User: How can a small helical binder grip a largely greasy site that also has backbone groups and a few charges to satisfy? The target is a tautomerase from Actinomycetes.

Target: MPLIQVDLERGLYESSHEAISSAIHDAQIEALGIPADDRFQVFRPHAEGELKFDPGYNGVDRRSLLLIQVTAVHMYPVAVKRKFFETVVAKLAPLGVRAEDVLISLVENGFEDWYAGK

Starting minibinder: SEAELRELRATVEHLMVNFKKFARAAEGPDGGEEELAAFQKRYAENPGNPAVLEEMIKELMRAAYKYFKMIQ

The predicted pose of the binder on its target:
């Protein structure tokens, strides 16, 4: 059950949030091996000017920000996490989301740091 | 390549450690012992086979995730 939090421009949310949701979820299934029904996503659409970013960070031409914050239990080796990031970006590309505009941060916690209704 | 194979092996080894940790947290000291032994045997028999190692990575992630769900 990785938790996905997505901060994005309102226009992109309105046009594409279902497709973005599916792209991220499919990437979790393919790269992280989660069950298909295991979807926990929060979308936060923002008005113009609310998403602040460094356009040149890491030497790319970043024109917008699609921020994906992932909280996941500490069970994935670095190669698996790298594949997951690559897979998310690849599935977002057909939707018109530029790789340069994607920022993904993954925060790991312990198996004891979760409560899911019981 | 040799580098890719080394990375696959490291990934499998790391996942077996995580699988053991989660299985024991869910079921106690003997949790997942038969499954782990089977993974260890398969790894020992196939340390140079990228296809088997890639398959094991997928299986180990699913198996560890099963135990993680049990802990919740």
């Amino acid at each position: 059950m990785p938790l996905i939090q997505v901060d994005l421009e309102r226009g992109l949310y309105e046009s594409s949030h279902e497709a973005i949701s599916s792209a991220i979820h499919d990437a979790q299934i393919e790269a992280l091996g989660i069950p298909a029904d295991d979807r926990f996503q929060v979308f936060r659409p923002h008005a113009e000017g609310e998403l602040k970013f460094d356009p040149g960070y890491n030497g790319v031409d970043r024109r917008s920000l699609l921020l994906i914050q992932v909280t996941a239990v500490h069970m994935y080796p670095v190669a698996v996490k790298r594949k997951f990031f690559e897979t998310v970006v690849a599935k977002l590309a057909p939707l018109g989301v530029r790789a340069e505009d994607v920022l993904i941060s993954l925060v790991e916690n312990g198996f004891e740091d979760w409560y899911a209704g019981k | 390549s040799e580098a890719e194979l080394r990375e696959l092996r490291a990934t499998v080894e790391h996942l077996m450690v995580n699988f053991k940790k989660f299985a024991r947290a869910a079921e106690g000291p003997d949790g997942g012992e038969e499954e782990l032994a089977a993974f260890q045997k398969r790894y020992a028999e196939n340390p140079g086979n990228p296809a088997v190692l890639e398959e094991m990575i997928k299986e180990l992630m699913r198996a560890a995730y099963k135990y993680f769900k049990m802990i919740q």

Reply: It has to fit nonpolar side chains together without stranding polar groups away from water. Every structure and binding effect here comes from computation, with nothing measured.

User: Binder His14 rests on target Pro77. Can the H14F candidate out-bind the starting design, our first incumbent?

Reply: No, it is predicted to fall short. No reliable pose emerges, so a need for histidine's polar ring is only a guess.

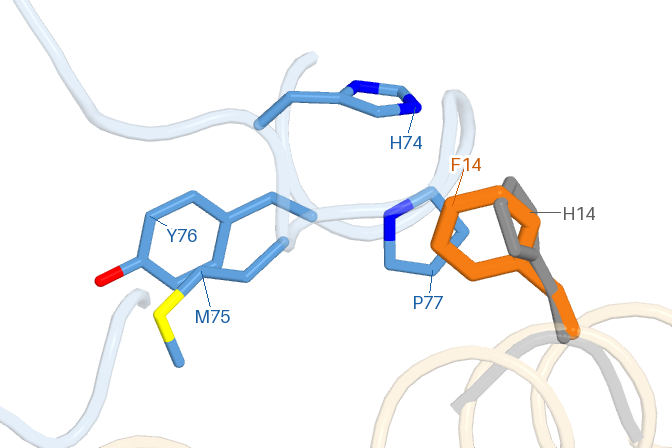
H14F, old side chain gray and new orange, with target His74, Met75, Tyr76 and Pro77 in blue. Only one of the repeated predictions is pictured each time, with dashes for its possible hydrogen bonds; the text goes by what most predictions agree on, which may be fewer bonds.

User: Binder Lys21 touches target Phe111, while binder Lys69 has no steady partner. Does K21S with K69M bind more poorly, as my colleague thinks?

Reply: Yes, the prediction agrees. The pose is uncertain. Serine may be too short to cover the ring, but neither substitution is tested alone.

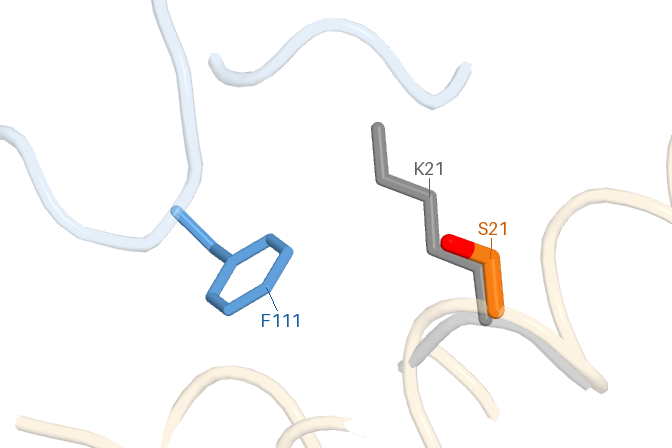
K21S beside target Phe111.

User: Binder Thr11 lies against target Pro77. Rate T11K.

Reply: Very harmful, by prediction. There is no dependable pose, though a long, charged side chain plausibly fits badly against proline.

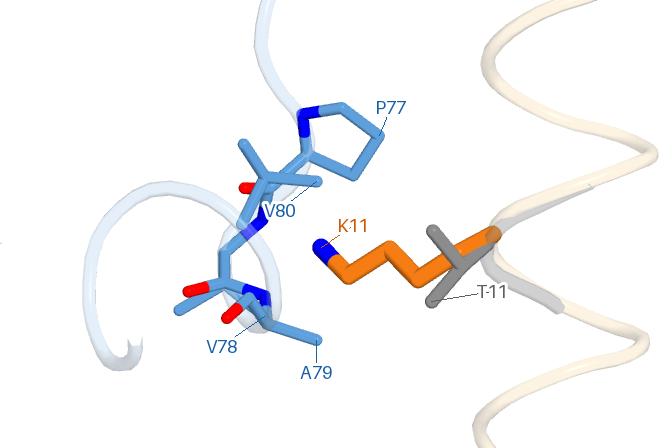
T11K overlaid on the earlier pose, with target Pro77 through Val80.

User: Binder Met61 contacts target Leu32, Tyr76 and Val80, and binder Ile71 meets target Phe111. Does M61L with I71L strengthen or weaken the complex?

Reply: It strengthens the modelled complex greatly and becomes the incumbent. Leu61 sits against Tyr76 and Val80, and Leu71 keeps Phe111. Leucine, less flexible than methionine, may settle at lower cost, though this comparison cannot divide the credit.

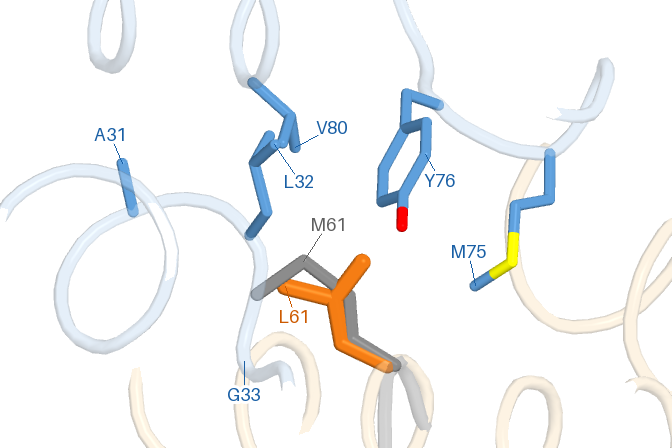
M61L among target Leu32, Tyr76 and Val80.

User: Binder Lys58 has no lasting contact, while binder Phe68 meets target Val73, Phe111 and Trp114. Does K58N with F68I strengthen the hold?

Reply: No, predicted binding stays roughly where it was, so neither is kept. Asn58 grazes target Glu30, and Ile68 meets target Met1 and Val73. Binder Asn18 and Tyr65 stop packing against target Met75, but binder Gln72 picks up Phe111 and Trp114, perhaps compensating.

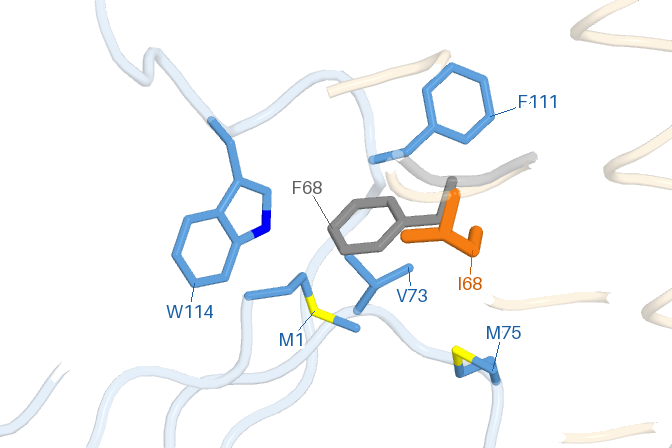
F68I with target Met1, Val73, Phe111 and Trp114.

User: Binder Ala64, on helix 3, just brushes target Met75. Is A64T favourable?

Reply: Yes, it is predicted to be, and it joins the incumbent. Thr64 now rests against Met75, probably filling space that alanine leaves empty.

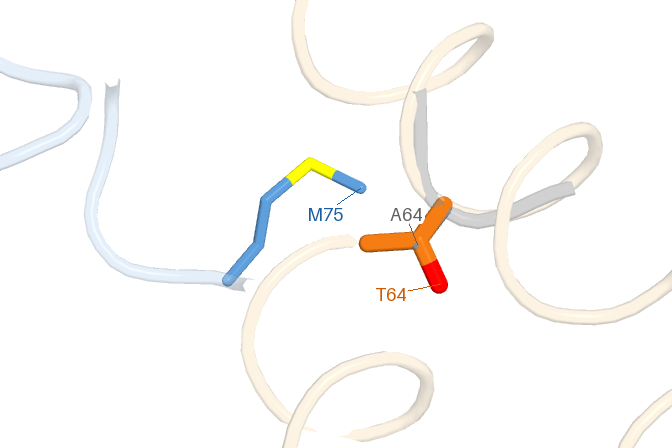
A64T beside target Met75.

User: Binder Leu15 touches target Pro77, and binder Leu61 now meets target Leu32, Tyr76 and Val80. Can L15M with L61M out-bind the incumbent?

Reply: No, it falls far short in the prediction. Met15 keeps Pro77, while Met61 trades Val80 for target Ala31. Two flexible chains may fit less snugly than branched leucines.

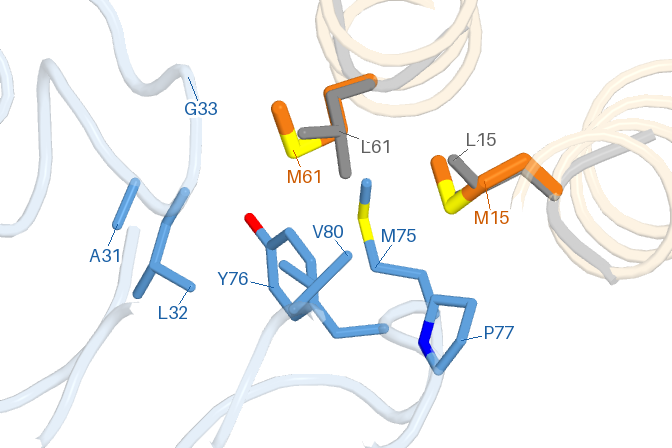
L61M and L15M with target Ala31, Leu32, Tyr76, Pro77 and Val80.

User: Binder Ala38, on helix 2, makes no regular target contact. My colleague expects A38D to bind more poorly. Is that so?

Reply: No, computed binding is comparable, and the incumbent stays. The aspartate also finds no steady partner, which probably explains the tie.

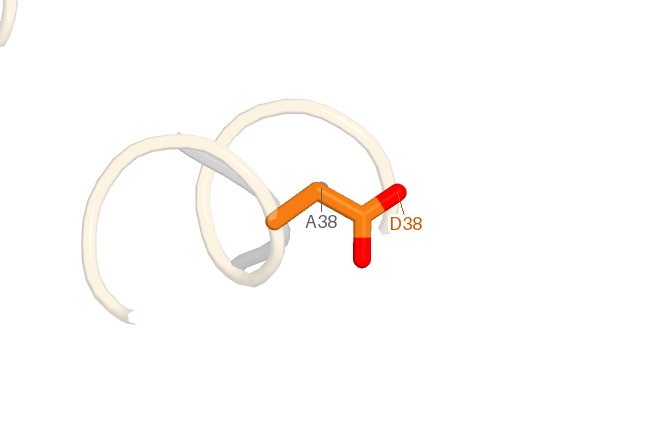
A38D, with no target residue near enough to draw.

User: Binder Leu15 leans on target Pro77, and binder Ile57 skims target Val80. Rate L15F with I57F.

Reply: Very harmful to predicted binding. The candidate cannot be placed reliably; two added rings may crowd the interface or the binder's own helices.

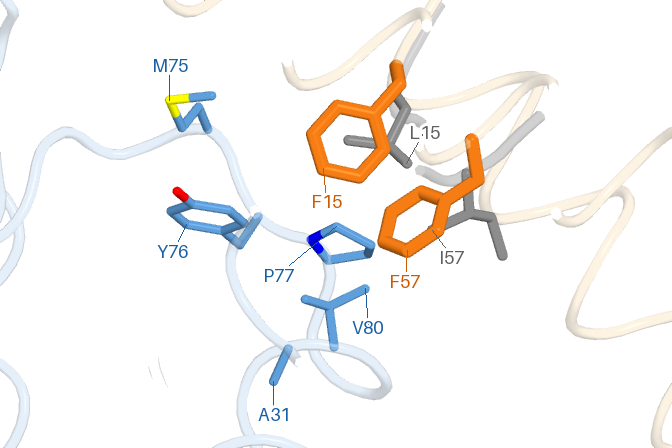
L15F and I57F near target Tyr76, Pro77 and Val80.

User: Binder Leu61 covers target Leu32, Tyr76 and Val80, while binder Arg62 grazes target Gly33. Does L61I with R62Y strengthen or weaken the complex?

Reply: It weakens the modelled complex. Ile61 retains only Val80, Tyr62 has no steady partner, and binder Tyr65 loses its packing with target Met1 and Asp38. Branching nearer the backbone may suit position 61 poorly, but R62Y could share the blame.

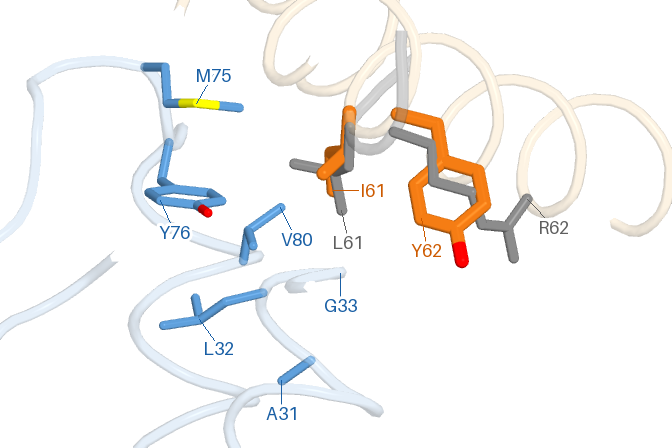
L61I and R62Y with target Leu32, Gly33, Tyr76 and Val80.

User: Binder His14 touches target Pro77, and binder Leu71 touches target Phe111. Does H14F with L71M strengthen the hold?

Reply: No, predicted binding gets weaker. Both contacts persist and Phe14 adds target Tyr76, but binder Asn18 loses its hydrogen bond to the target's Met75 backbone, and binder Leu61 leaves target Val80. Those losses may outweigh the gain.

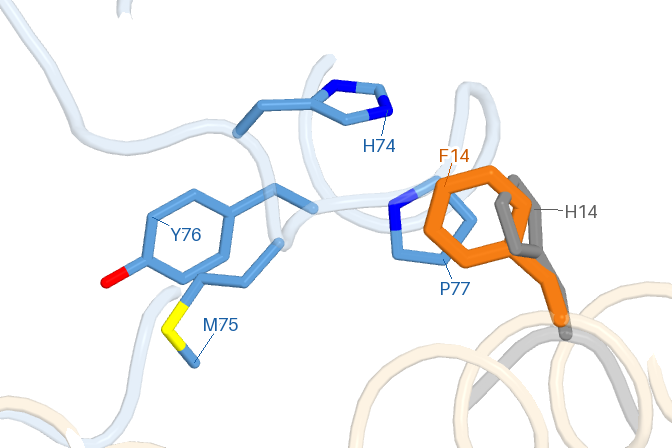
H14F beside target Met75, Tyr76 and Pro77.

User: Binder Tyr65 lies against target Met1, Ile34, Pro35, Asp38 and Met75, hydrogen-bonding to Asp38 and the Met1 backbone. Is Y65T favourable?

Reply: It is predicted to be neutral, so tyrosine stays. Thr65 only brushes target Gly33, Pro35 and Met75. The contacts do not explain why losing so much costs so little.

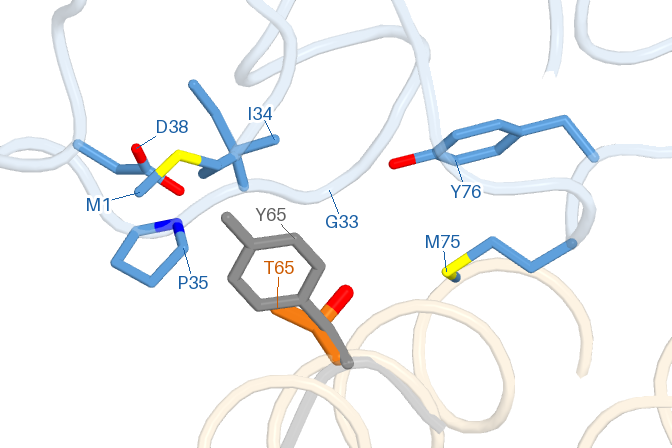
Y65T with target Met1, Gly33, Pro35, Asp38 and Met75.

User: Binder Glu7 touches target Ala79 and forms a salt bridge with target Arg82; binder Thr11 meets target Pro77. Can E7D with T11W out-bind the incumbent?

Reply: No, computed binding falls far short. The shorter Asp7 keeps Ala79 but loses the bridge. Trp11 contacts target Tyr76, Pro77 and Val80 and hydrogen-bonds to the Met75 backbone. The pose shifts, adding some contacts but parting binder Leu15 from Pro77 and binder Asn18 from Met75. The bulky indole may displace helix 1.

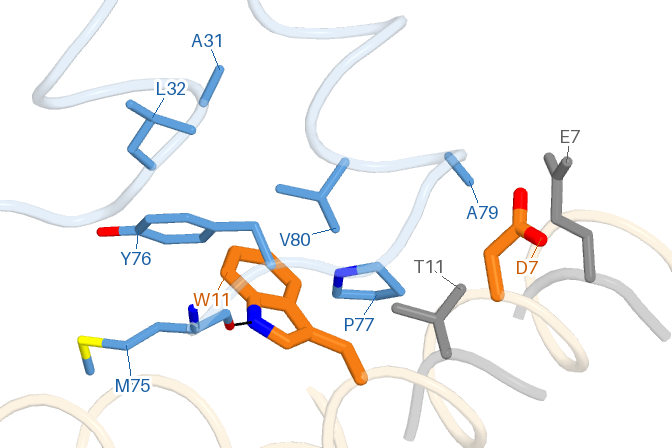
T11W and E7D with target Met75, Tyr76, Pro77, Ala79 and Val80.

User: Binder Leu61 still meets target Leu32, Tyr76 and Val80. Is my colleague right that L61M alone binds more poorly?

Reply: Yes, according to the prediction. Met61 keeps the same partners, so leucine's advantage probably lies in shape or rigidity. This suggests M61L contributes to the earlier paired gain.

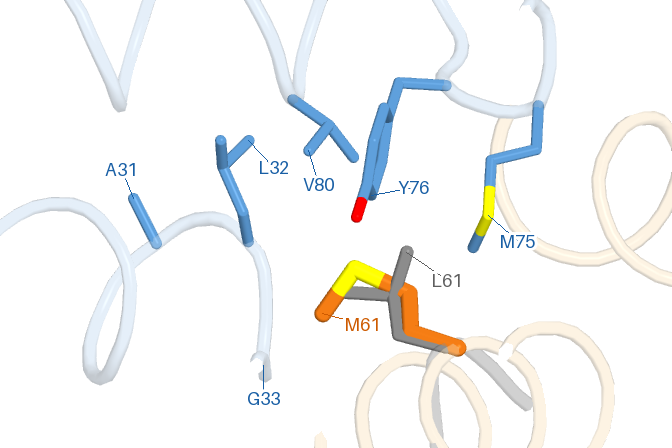
L61M among target Leu32, Tyr76 and Val80.

User: Binder His14 meets target Pro77, while binder Asn18 touches target Met75 and hydrogen-bonds to its backbone. Rate H14F with N18E.

Reply: Most likely neutral for predicted binding, and neither is kept. Phe14 adds target Tyr76; Glu18 touches Met75 without the hydrogen bond. Since H14F alone hurts the starting design, glutamate may offset it, though the contacts do not show how.

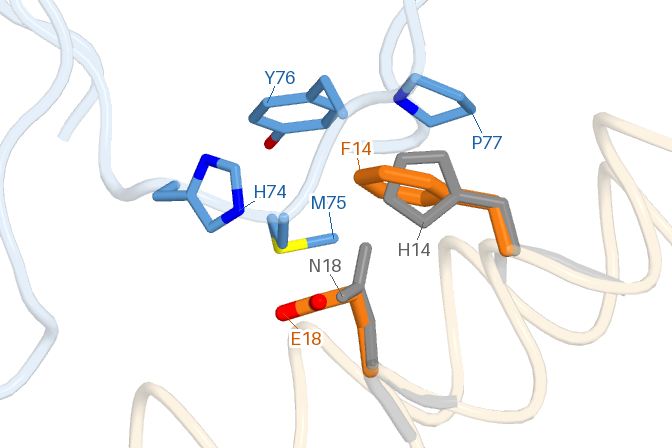
H14F and N18E beside target His74 through Pro77.

User: Binder Ala25 touches target Phe111, and binder Tyr65 hydrogen-bonds to target Met1 and Asp38. Does A25L with Y65R strengthen or weaken the complex?

Reply: It weakens the modelled complex greatly. Arg65 bonds instead to target Tyr76 and the Leu32 and Gly33 backbones. Leu25 keeps Phe111, but binder Lys21 loses it, and binder Leu61 loses target Val80. Crowding, or the cost of burying a charge, could be responsible.

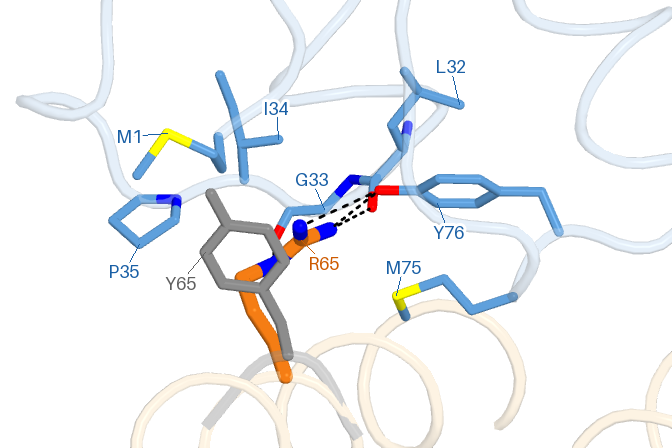
Y65R with target Met1, Leu32, Gly33 and Tyr76.

User: Binder Thr11 rests on target Pro77, and binder Asn18 bonds to the target's Met75 backbone. Does T11S with N18K strengthen the hold?

Reply: Yes, it strengthens predicted binding, and both are kept. Ser11 retains Pro77. Lys18 lies along target His74 and Met75, hydrogen-bonding to His74. Binder His14 takes over the Met75 backbone bond and gains target Tyr76. This rearranged network may explain the gain, but neither substitution is isolated.

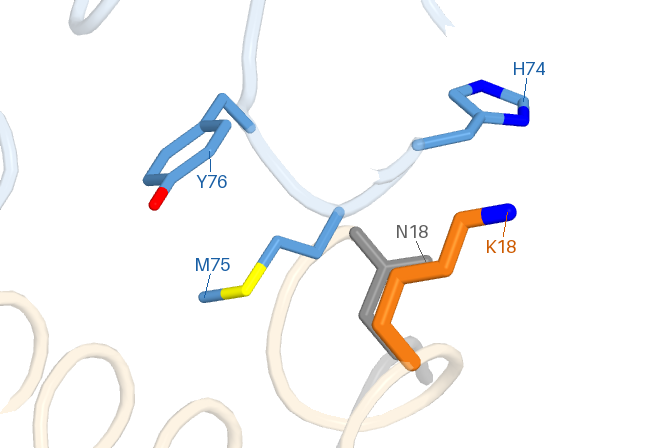
N18K beside target His74, Met75 and Tyr76.

User: Which design is best overall?

Reply: The one carrying T11S, N18K, M61L, A64T and I71L: SEAELRELRASVEHLMVKFKKFARAAEGPDGGEEELAAFQKRYAENPGNPAVLEEMIKELLRATYKYFKMLQ

It is predicted to bind far better than the start, and its interface is modelled with confidence.

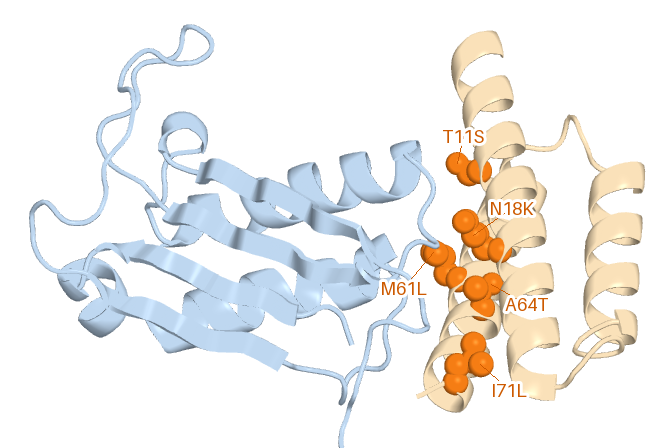
The final complex, target pale blue and binder pale orange, with substituted side chains as orange spheres.

User: What does this target want from a binder?

Reply: The predictions favour closely fitted nonpolar contacts from helix 3: Leu61 against target Tyr76 and Val80, Thr64 against target Met75, and Phe68 and Leu71 around target Phe111. Binder Tyr65 reaches target Met1 and Asp38, although threonine does about as well.

On helix 1, they favour a small residue at 11 and leucine at 15 beside target Pro77, with His14 and Lys18 hydrogen-bonding to the target's His74 and Met75 loop. Binder Lys21, Phe22 and Ala25 cover target Phe111, and binder Glu7 pairs with target Arg82.

They disfavour lysine at binder position 11, methionine at 61 and usually phenylalanine at 14. Added bulk at 11, 15, 25 or 57 and arginine at 65 are also suspect, though only from paired substitutions. New contacts tend not to pay when they displace the packing around them.